Shikimate kinase, the target here, is a bacterial enzyme that adds a phosphate to shikimate on the route to the aromatic amino acids. The binder is a small helical protein of 68 residues. Nothing was tested at the bench: the structures, and every effect on binding described here, are a model's predictions.

Target, shikimate kinase: MKIALIGFMGSGKTTISKGLSNKMGYTFLDMDSIIETEMKLSVTQIFESYGEIGFRDIETKTLKNSINQDNIVIATGGGIVKKEENRKLLKDACISIYLKATEEQIYKNTENDTTRPLLNVPNKMEVIEKMMSERRPLYEKTADIVIDVTNRCVDDIVNEILEILNKRRI

Starting binder: MTFKEALELFESLNEEEQDEFIKAARVEVEQIRREGMEELPEDYKILYQAVLNGDKKKYYKKLKELAS

Backbone model:
Amino acid sequence: MKIALIGFMGSGKTTISKGLSNKMGYTFLDMDSIIETEMKLSVTQIFESYGEIGFRDIETKTLKNSINQDNIVIATGGGIVKKEENRKLLKDACISIYLKATEEQIYKNTENDTTRPLLNVPNKMEVIEKMMSERRPLYEKTADIVIDVTNRCVDDIVNEILEILNKRRI
Amino acid sequence: MTFKEALELFESLNEEEQDEFIKAARVEVEQIRREGMEELPEDYKILYQAVLNGDKKKYYKKLKELAS
Repeated sequence: MKIALIGFMGSGKTTISKGLSNKMGYTFLDMDSIIETEMKLSVTQIFESYGEIGFRDIETKTLKNSINQDNIVIATGGGIVKKEENRKLLKDACISIYLKATEEQIYKNTENDTTRPLLNVPNKMEVIEKMMSERRPLYEKTADIVIDVTNRCVDDIVNEILEILNKRRI
Repeated sequence: MTFKEALELFESLNEEEQDEFIKAARVEVEQIRREGMEELPEDYKILYQAVLNGDKKKYYKKLKELAS
């Protein structure tokens, strides 16, 4: 199987992907890490040099190469679903799992330092709400499986995913 | 925090504290940029790009506009 985890920043894609791949004996692929290694640039530097459109094109190329492997769990970037070609690749080649979280949970999980409130960007909650209102439909239409991860531990989420995947194998 | 609260906070900071704030805020704005900022209002993109560039003067100027 080829499994891809999708969802907004702070939904736990990397941590849950690692846990799932370990339990399945599958190879873990972190798309952002692969992109950085291949480009010899940080994601930050890629955005500065190529912009968002260029980064989504690089995601497409990396996704195409990654799905040539089998028995993989892919942690994707939260914006991968913004490009239609990426949505099509995920739907055609992967079992795509949407890790759904509330905006409040995403805000909490992406706080820089809770001991120094001056470290939060202004209007972050409003920004998360605006982005999620446009993004959530893209996750929903791309996903084969939707998992609510709000206020849940990683082990419980991974076990639920495993149960669902076992039922689908028939 | 609101734009008004952020403005009051920033005005209370000395130069070194402002530099620390911009550096810390950059971490959060980079997460937002990776998701894709193109759907955000232009004023928000200008504010956040000032954070990414480390441009305290542009950040402060735009923050005052947004807080008014």

The site on the target mixes greasy and charged surface. F47, L118, L119, V127 and M131 offer hydrophobic patches, P122 and N123 sit in a loop, and charged residues are scattered throughout: K82, K124, K130 and R135 are basic, while E48, E52, E126 and E134 are acidic. The binder covers this surface mostly with its second helix and the loop after it, helped by residues from helices 1 and 3.

The first variant is E35→Y, near the end of the binder's helix 2. It is inferior by the score, so the parent sequence stands. E35 forms a salt bridge with target R135, and its side chain hydrogen-bonds to the backbone of target M9. Y35 still packs on target F8, M9 and G78 and gains a hydrogen bond to target K13, but it has no charge to offer R135, which probably costs more than the ring returns.

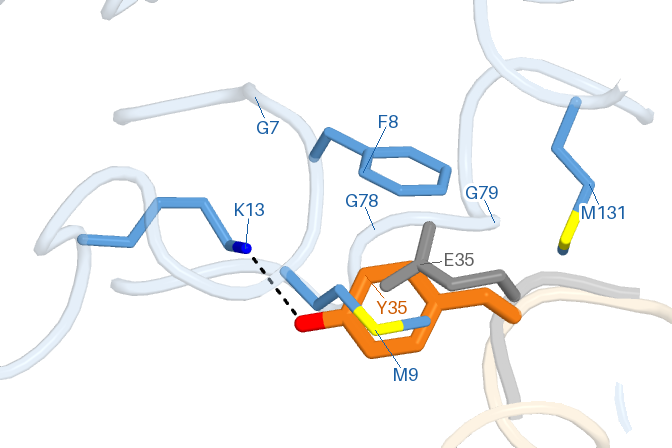
Close-up of E35→Y, with the old side chain in gray, the new one in orange and target residues including M9, K13 and M131 in blue. In every panel, a dashed line is a polar contact in that particular model; only those that persist from model to model count as bonds in the text.

Next comes L9→V + E39→A, in helix 1 and in the loop after helix 2. This pair is a better predicted binder and becomes the parent sequence. V9 packs on target L118 as L9 did. E39 has salt bridges with target K82 and R135 but also sits close to the like charge of target E134; A39 simply packs on E134. Relief from that repulsion may help, though the pair doesn't show which replacement matters.

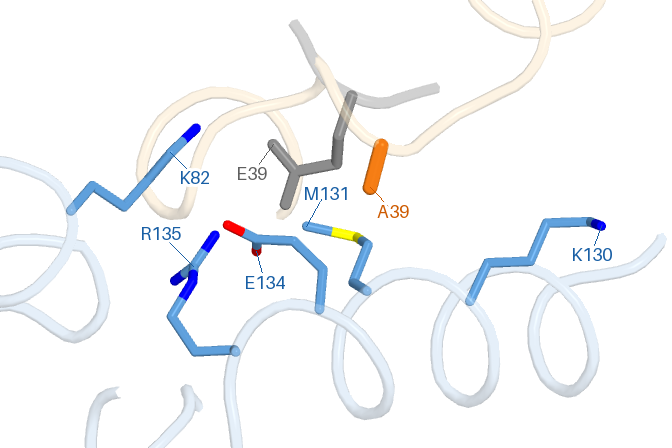
Close-up of E39→A near target K82, E134 and R135.

I32→V + R33→Y + E38→D changes two helix 2 residues and one in the following loop. Predicted binding is reduced, and the parent sequence stays. V32 still packs on target V127 and M131, Y33 adds target T44 to the F47 contact of R33, and D38 keeps both the salt bridge with target K82 and the unfavorable closeness to target E52. With contacts so well preserved, the loss has no clear explanation.

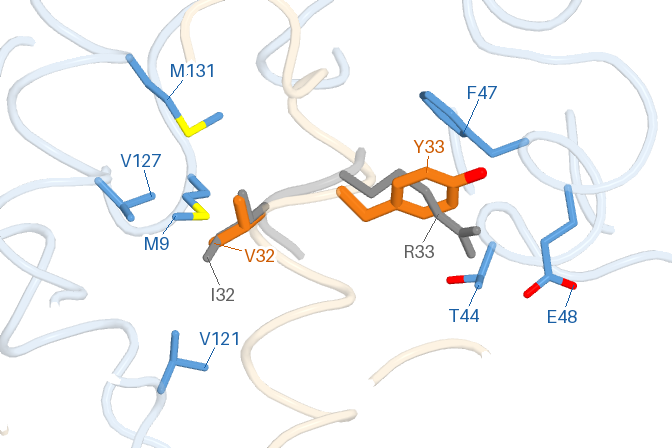
Close-up of I32→V and R33→Y near target T44, F47, V127 and M131.

E30→V, in helix 2, is tried alone. It brings a large predicted loss and isn't kept. In the parent sequence E30 only grazes target T44, and V30 does the same. The contacts therefore don't explain so big a drop.

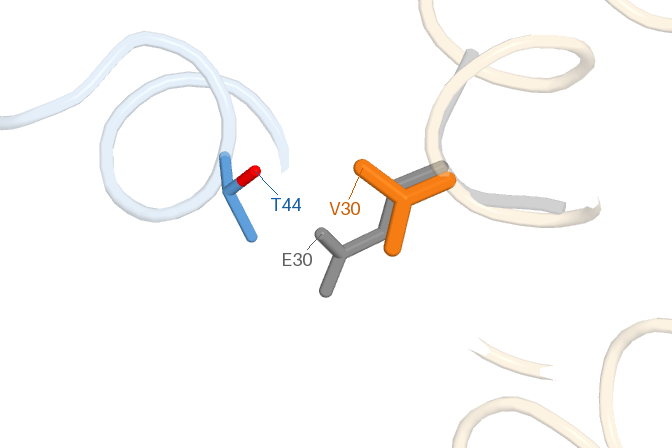
Close-up of E30→V beside target T44.

E28→A + Y59→F pairs a helix 2 residue with one in helix 4. It is a poorer predicted binder than the parent sequence, which remains in place. E28 bridges to target K124, and its side chain hydrogen-bonds to the backbone of target N112 and V121; A28 keeps only packing on V121. Y59 has just a slight touch on target P122, and F59 has none. The likelier cause is the small, uncharged A28, but the two replacements aren't separated.

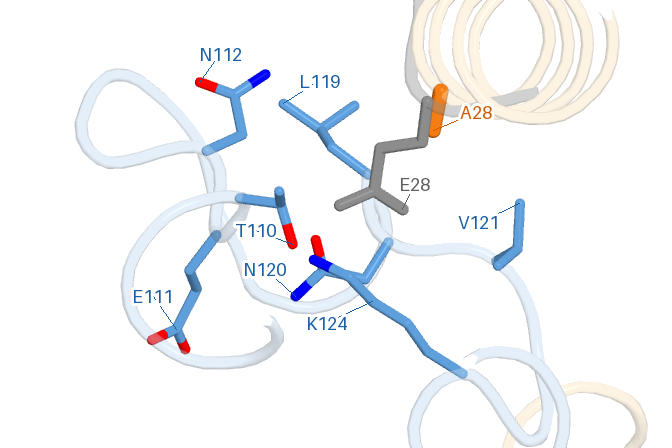
Close-up of E28→A near target N112, V121 and K124.

V9→L restores the starting residue in helix 1. Predicted binding is unchanged, and the parent sequence keeps V9. Both side chains pack on target L118, a greasy residue that seems to accept either size. Since the reversal costs nothing, the earlier gain from L9→V + E39→A more likely came from E39→A.

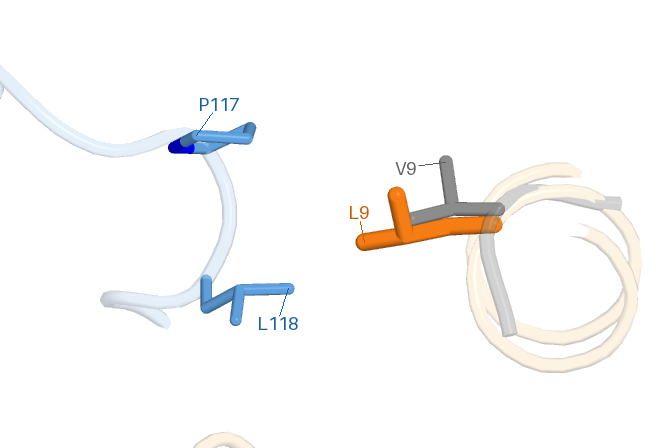
Close-up of V9→L against target P117 and L118.

R33→I + P41→E joins a helix 2 replacement to one in the next loop. The pair is far inferior by the score and is dropped. In the parent sequence R33 packs on target F47 and P41 on target K130. The model finds no clear placement for the variant, so its new contacts can't be read and the blame can't be divided.

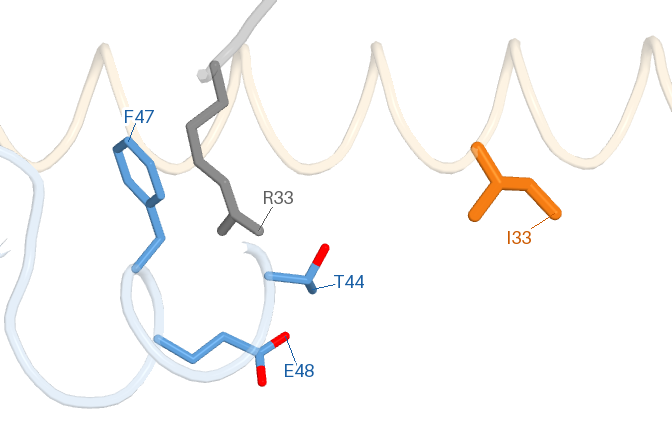
Close-up of R33→I, laid onto the earlier design's pose, near target T44, F47 and E48.

M1→E + R33→L + E35→I touches the binder's first residue and two positions in helix 2. Predicted binding is greatly reduced, and the parent sequence holds. M1 packs on target L118 and pairs backbone to backbone with target N123, R33 packs on target F47, and E35 bridges to target R135. Again the variant settles into no dependable pose. I35 can't carry the charge that meets R135, a plausible part of the loss, but three replacements moved together.

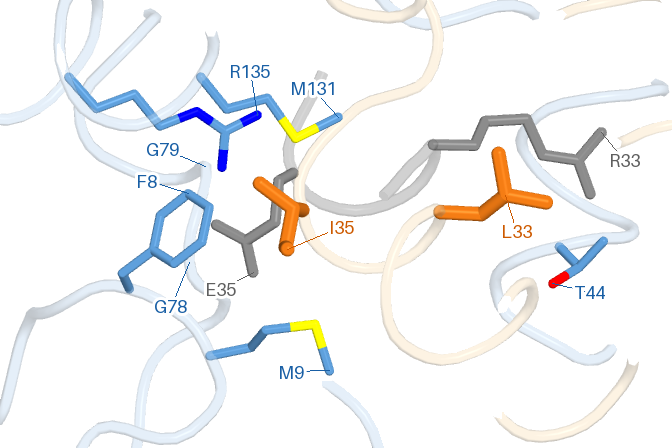
Close-up of R33→L and E35→I near target F8, M9, T44 and R135.

G36→N + E38→Y falls in the loop between helices 2 and 3. This variant is a far poorer predicted binder and goes no further. G36 lies lightly against several target residues, among them E52, R56 and R135, while E38 bridges to target K82 but sits near the like charge of target E52. The variant has no reliable pose. A bulkier residue in place of G36 may not fit, though E38→Y could equally be at fault.

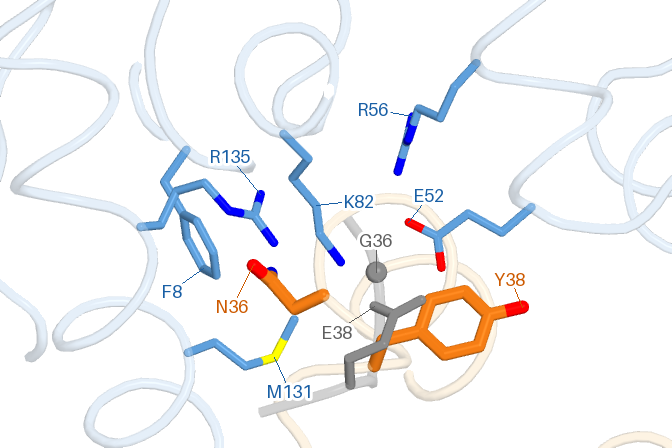
Close-up of G36→N and E38→Y, laid onto the earlier design's pose, near target E52, R56, K82 and R135.

E28→N returns to the middle of helix 2, this time alone. It is inferior by the score, and E28 stays. N28 packs on target V121 and hydrogen-bonds to target K124, but the salt bridge with K124 and the side-chain hydrogen bonds to the backbone of target N112 and V121 are gone. A short, neutral side chain probably replaces too little of what E28 provides.

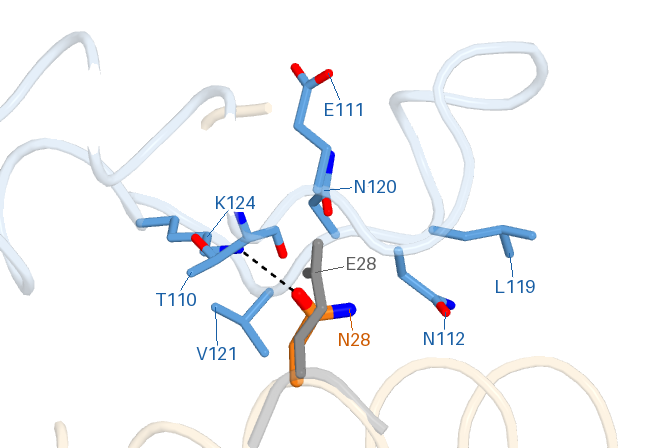
Close-up of E28→N near target N112, V121 and K124.

A24→K, one turn earlier in helix 2, leaves predicted binding unchanged, and A24 is kept. The backbone hydrogen bond to target N112 survives the replacement. K24 adds a salt bridge with target D113 and packing on target L119, but it also comes close to target R116, another positive charge. Attraction and repulsion may roughly cancel.

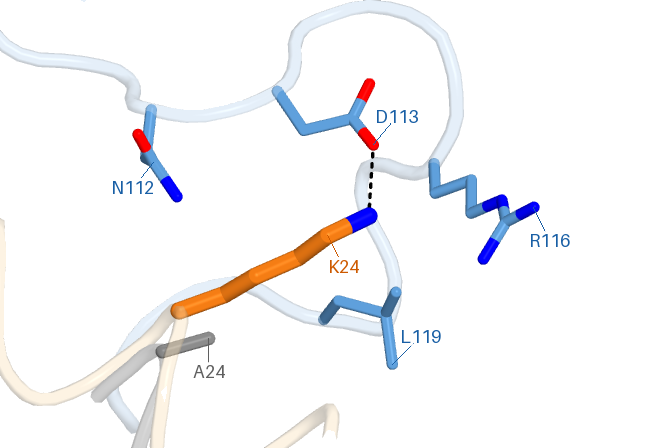
Close-up of A24→K near target N112, D113, R116 and L119.

E28→W puts a large aromatic ring at the same helix 2 position. Predicted binding is improved, and W28 enters the parent sequence. The polar contacts of E28 with target N112, V121 and K124 give way to packing on target M9, T110, V121, K124 and I128. The wide, greasy surface of W probably repays the lost salt bridge, something neither A28 nor N28 could do.

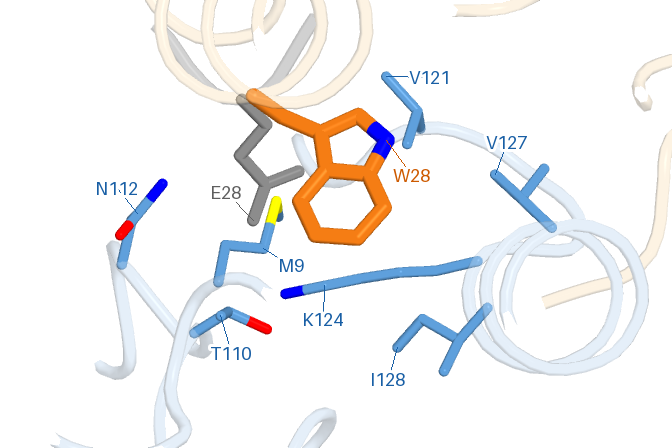
Close-up of E28→W among target M9, T110, V121, K124 and I128.

F21→M + Y60→K combines a helix 2 residue with one in helix 4. The result is superior by the score, and both replacements are carried forward. F21 packs on target L119 and N120, whereas M21 only brushes target L118. Position 60 has no steady target contact before or after. Elsewhere, binder M1 gains packing on target P122, and the backbone of F3 regains a hydrogen bond to target N123. None of this assigns the gain to one replacement.

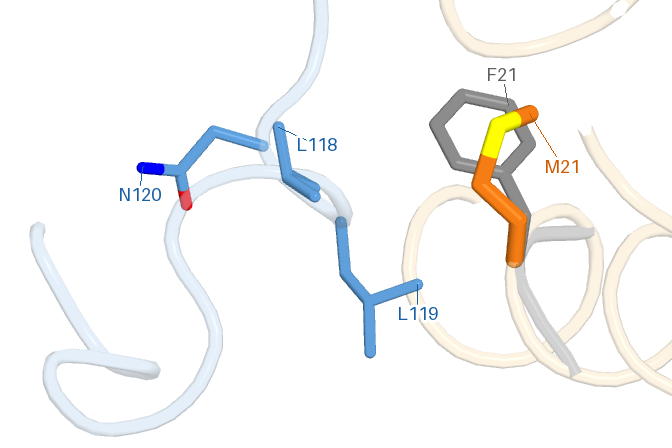
Close-up of F21→M near target L118, L119 and N120.

F3→L + R33→T + E35→Q changes one residue in helix 1 and two in helix 2. It produces a large predicted loss, and the parent sequence is retained. L3 still packs on target P122 and N123 but without the backbone hydrogen bond to N123, and T33 still packs on target F47. Q35 keeps its side-chain hydrogen bond to the backbone of target M9 yet loses the salt bridge with target R135. That missing charge may contribute, but the variant doesn't isolate it.

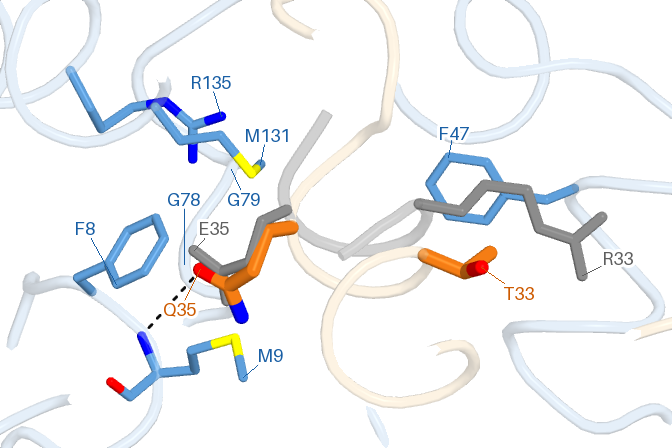
Close-up of R33→T and E35→Q near target M9, F47, M131 and R135.

G36→A + Y44→F pairs the loop glycine with a residue in helix 3. Predicted binding falls sharply, and neither replacement is kept. The backbone of G36 hydrogen-bonds to target R135; Y44 hydrogen-bonds to target E126 and packs on E126 and V127. The variant has no trustworthy pose, so its contacts can't say which change does the harm.

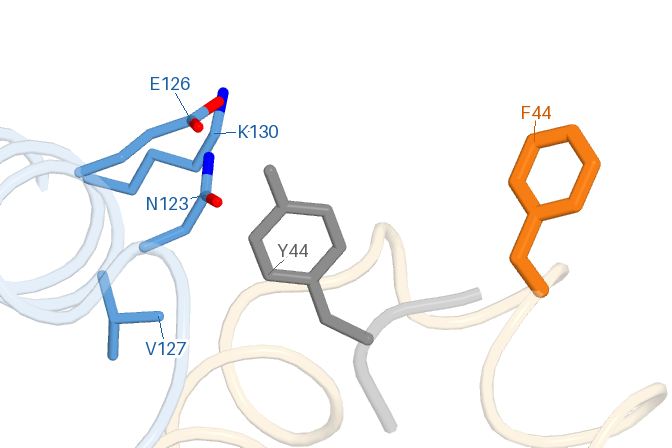
Close-up of Y44→F, laid onto the earlier design's pose, near target E126 and V127.

Y44→F is then tested alone on the same parent sequence. Predicted binding is unchanged, and Y44 stays for now. F44 loses the hydrogen bond to target E126 but keeps packing on E126 and V127, so the ring appears to matter more than the hydroxyl. The comparison also shifts suspicion for the previous loss onto G36→A.

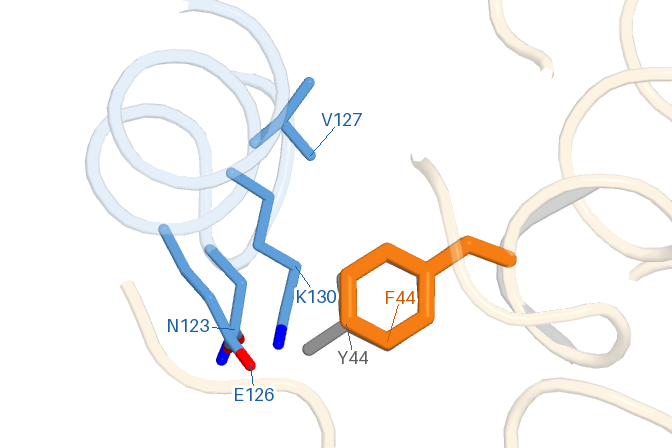
Close-up of Y44→F beside target E126 and V127.

V9→L + R26→K + Y44→F spans helices 1, 2 and 3. It is a better predicted binder, and all three replacements join the parent sequence. L9 packs on target P117 and L118, where V9 only brushes L118. K26 gives up the salt bridge of R26 with target E48, and F44 keeps the packing on E126 and V127. Fuller greasy contact from L9 may help, but V9→L and Y44→F each made no difference alone, so the source of the gain stays open.

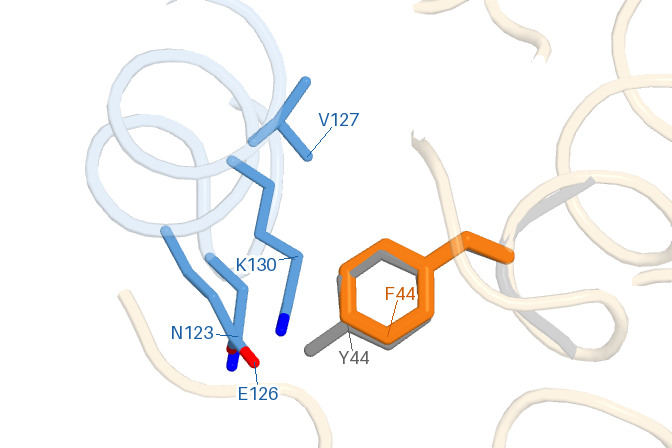
Close-up of Y44→F near target E126, V127 and K130.

That variant is the overall best, a far better predicted binder than the starting design. It differs from the start by F21→M, R26→K, E28→W, E39→A, Y44→F and Y60→K.

Final design: MTFKEALELFESLNEEEQDEMIKAAKVWVEQIRREGMEALPEDFKILYQAVLNGDKKKYKKKLKELAS

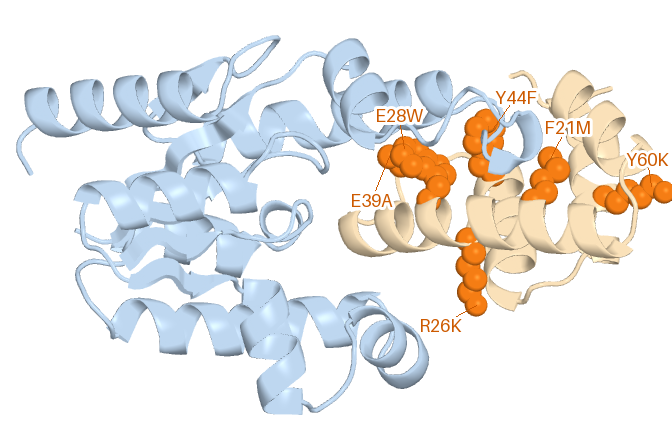
The whole final complex, with the target in pale blue, the binder in pale orange and the side chains that differ from the start as orange spheres.

What does this target want from a binder? The predictions favor a second helix that is greasy where it meets greasy surface and acidic where it meets R135. Position 28 gives the clearest lesson: a large aromatic W, lying over target M9, V121, K124 and I128, beats E, while N falls short alone and A does so alongside Y59→F. Position 35 favors E, which meets target R135 and the backbone of M9. Y is worse there alone, and I and Q appear only in losing combinations.

At position 44 an aromatic ring against target V127 is enough, with or without its hydroxyl. Position 9 needs a greasy side chain for target L118, and L or V will serve. Position 39 seems better without an acid near target E134. G36 is best left as glycine, a lesson drawn from combinations but strengthened by the harmless Y44→F. E30 is also worth keeping, although its contacts don't show why. R33 packs on target F47, and every variant that replaces it loses, but always in company, so caution there is sensible rather than proven.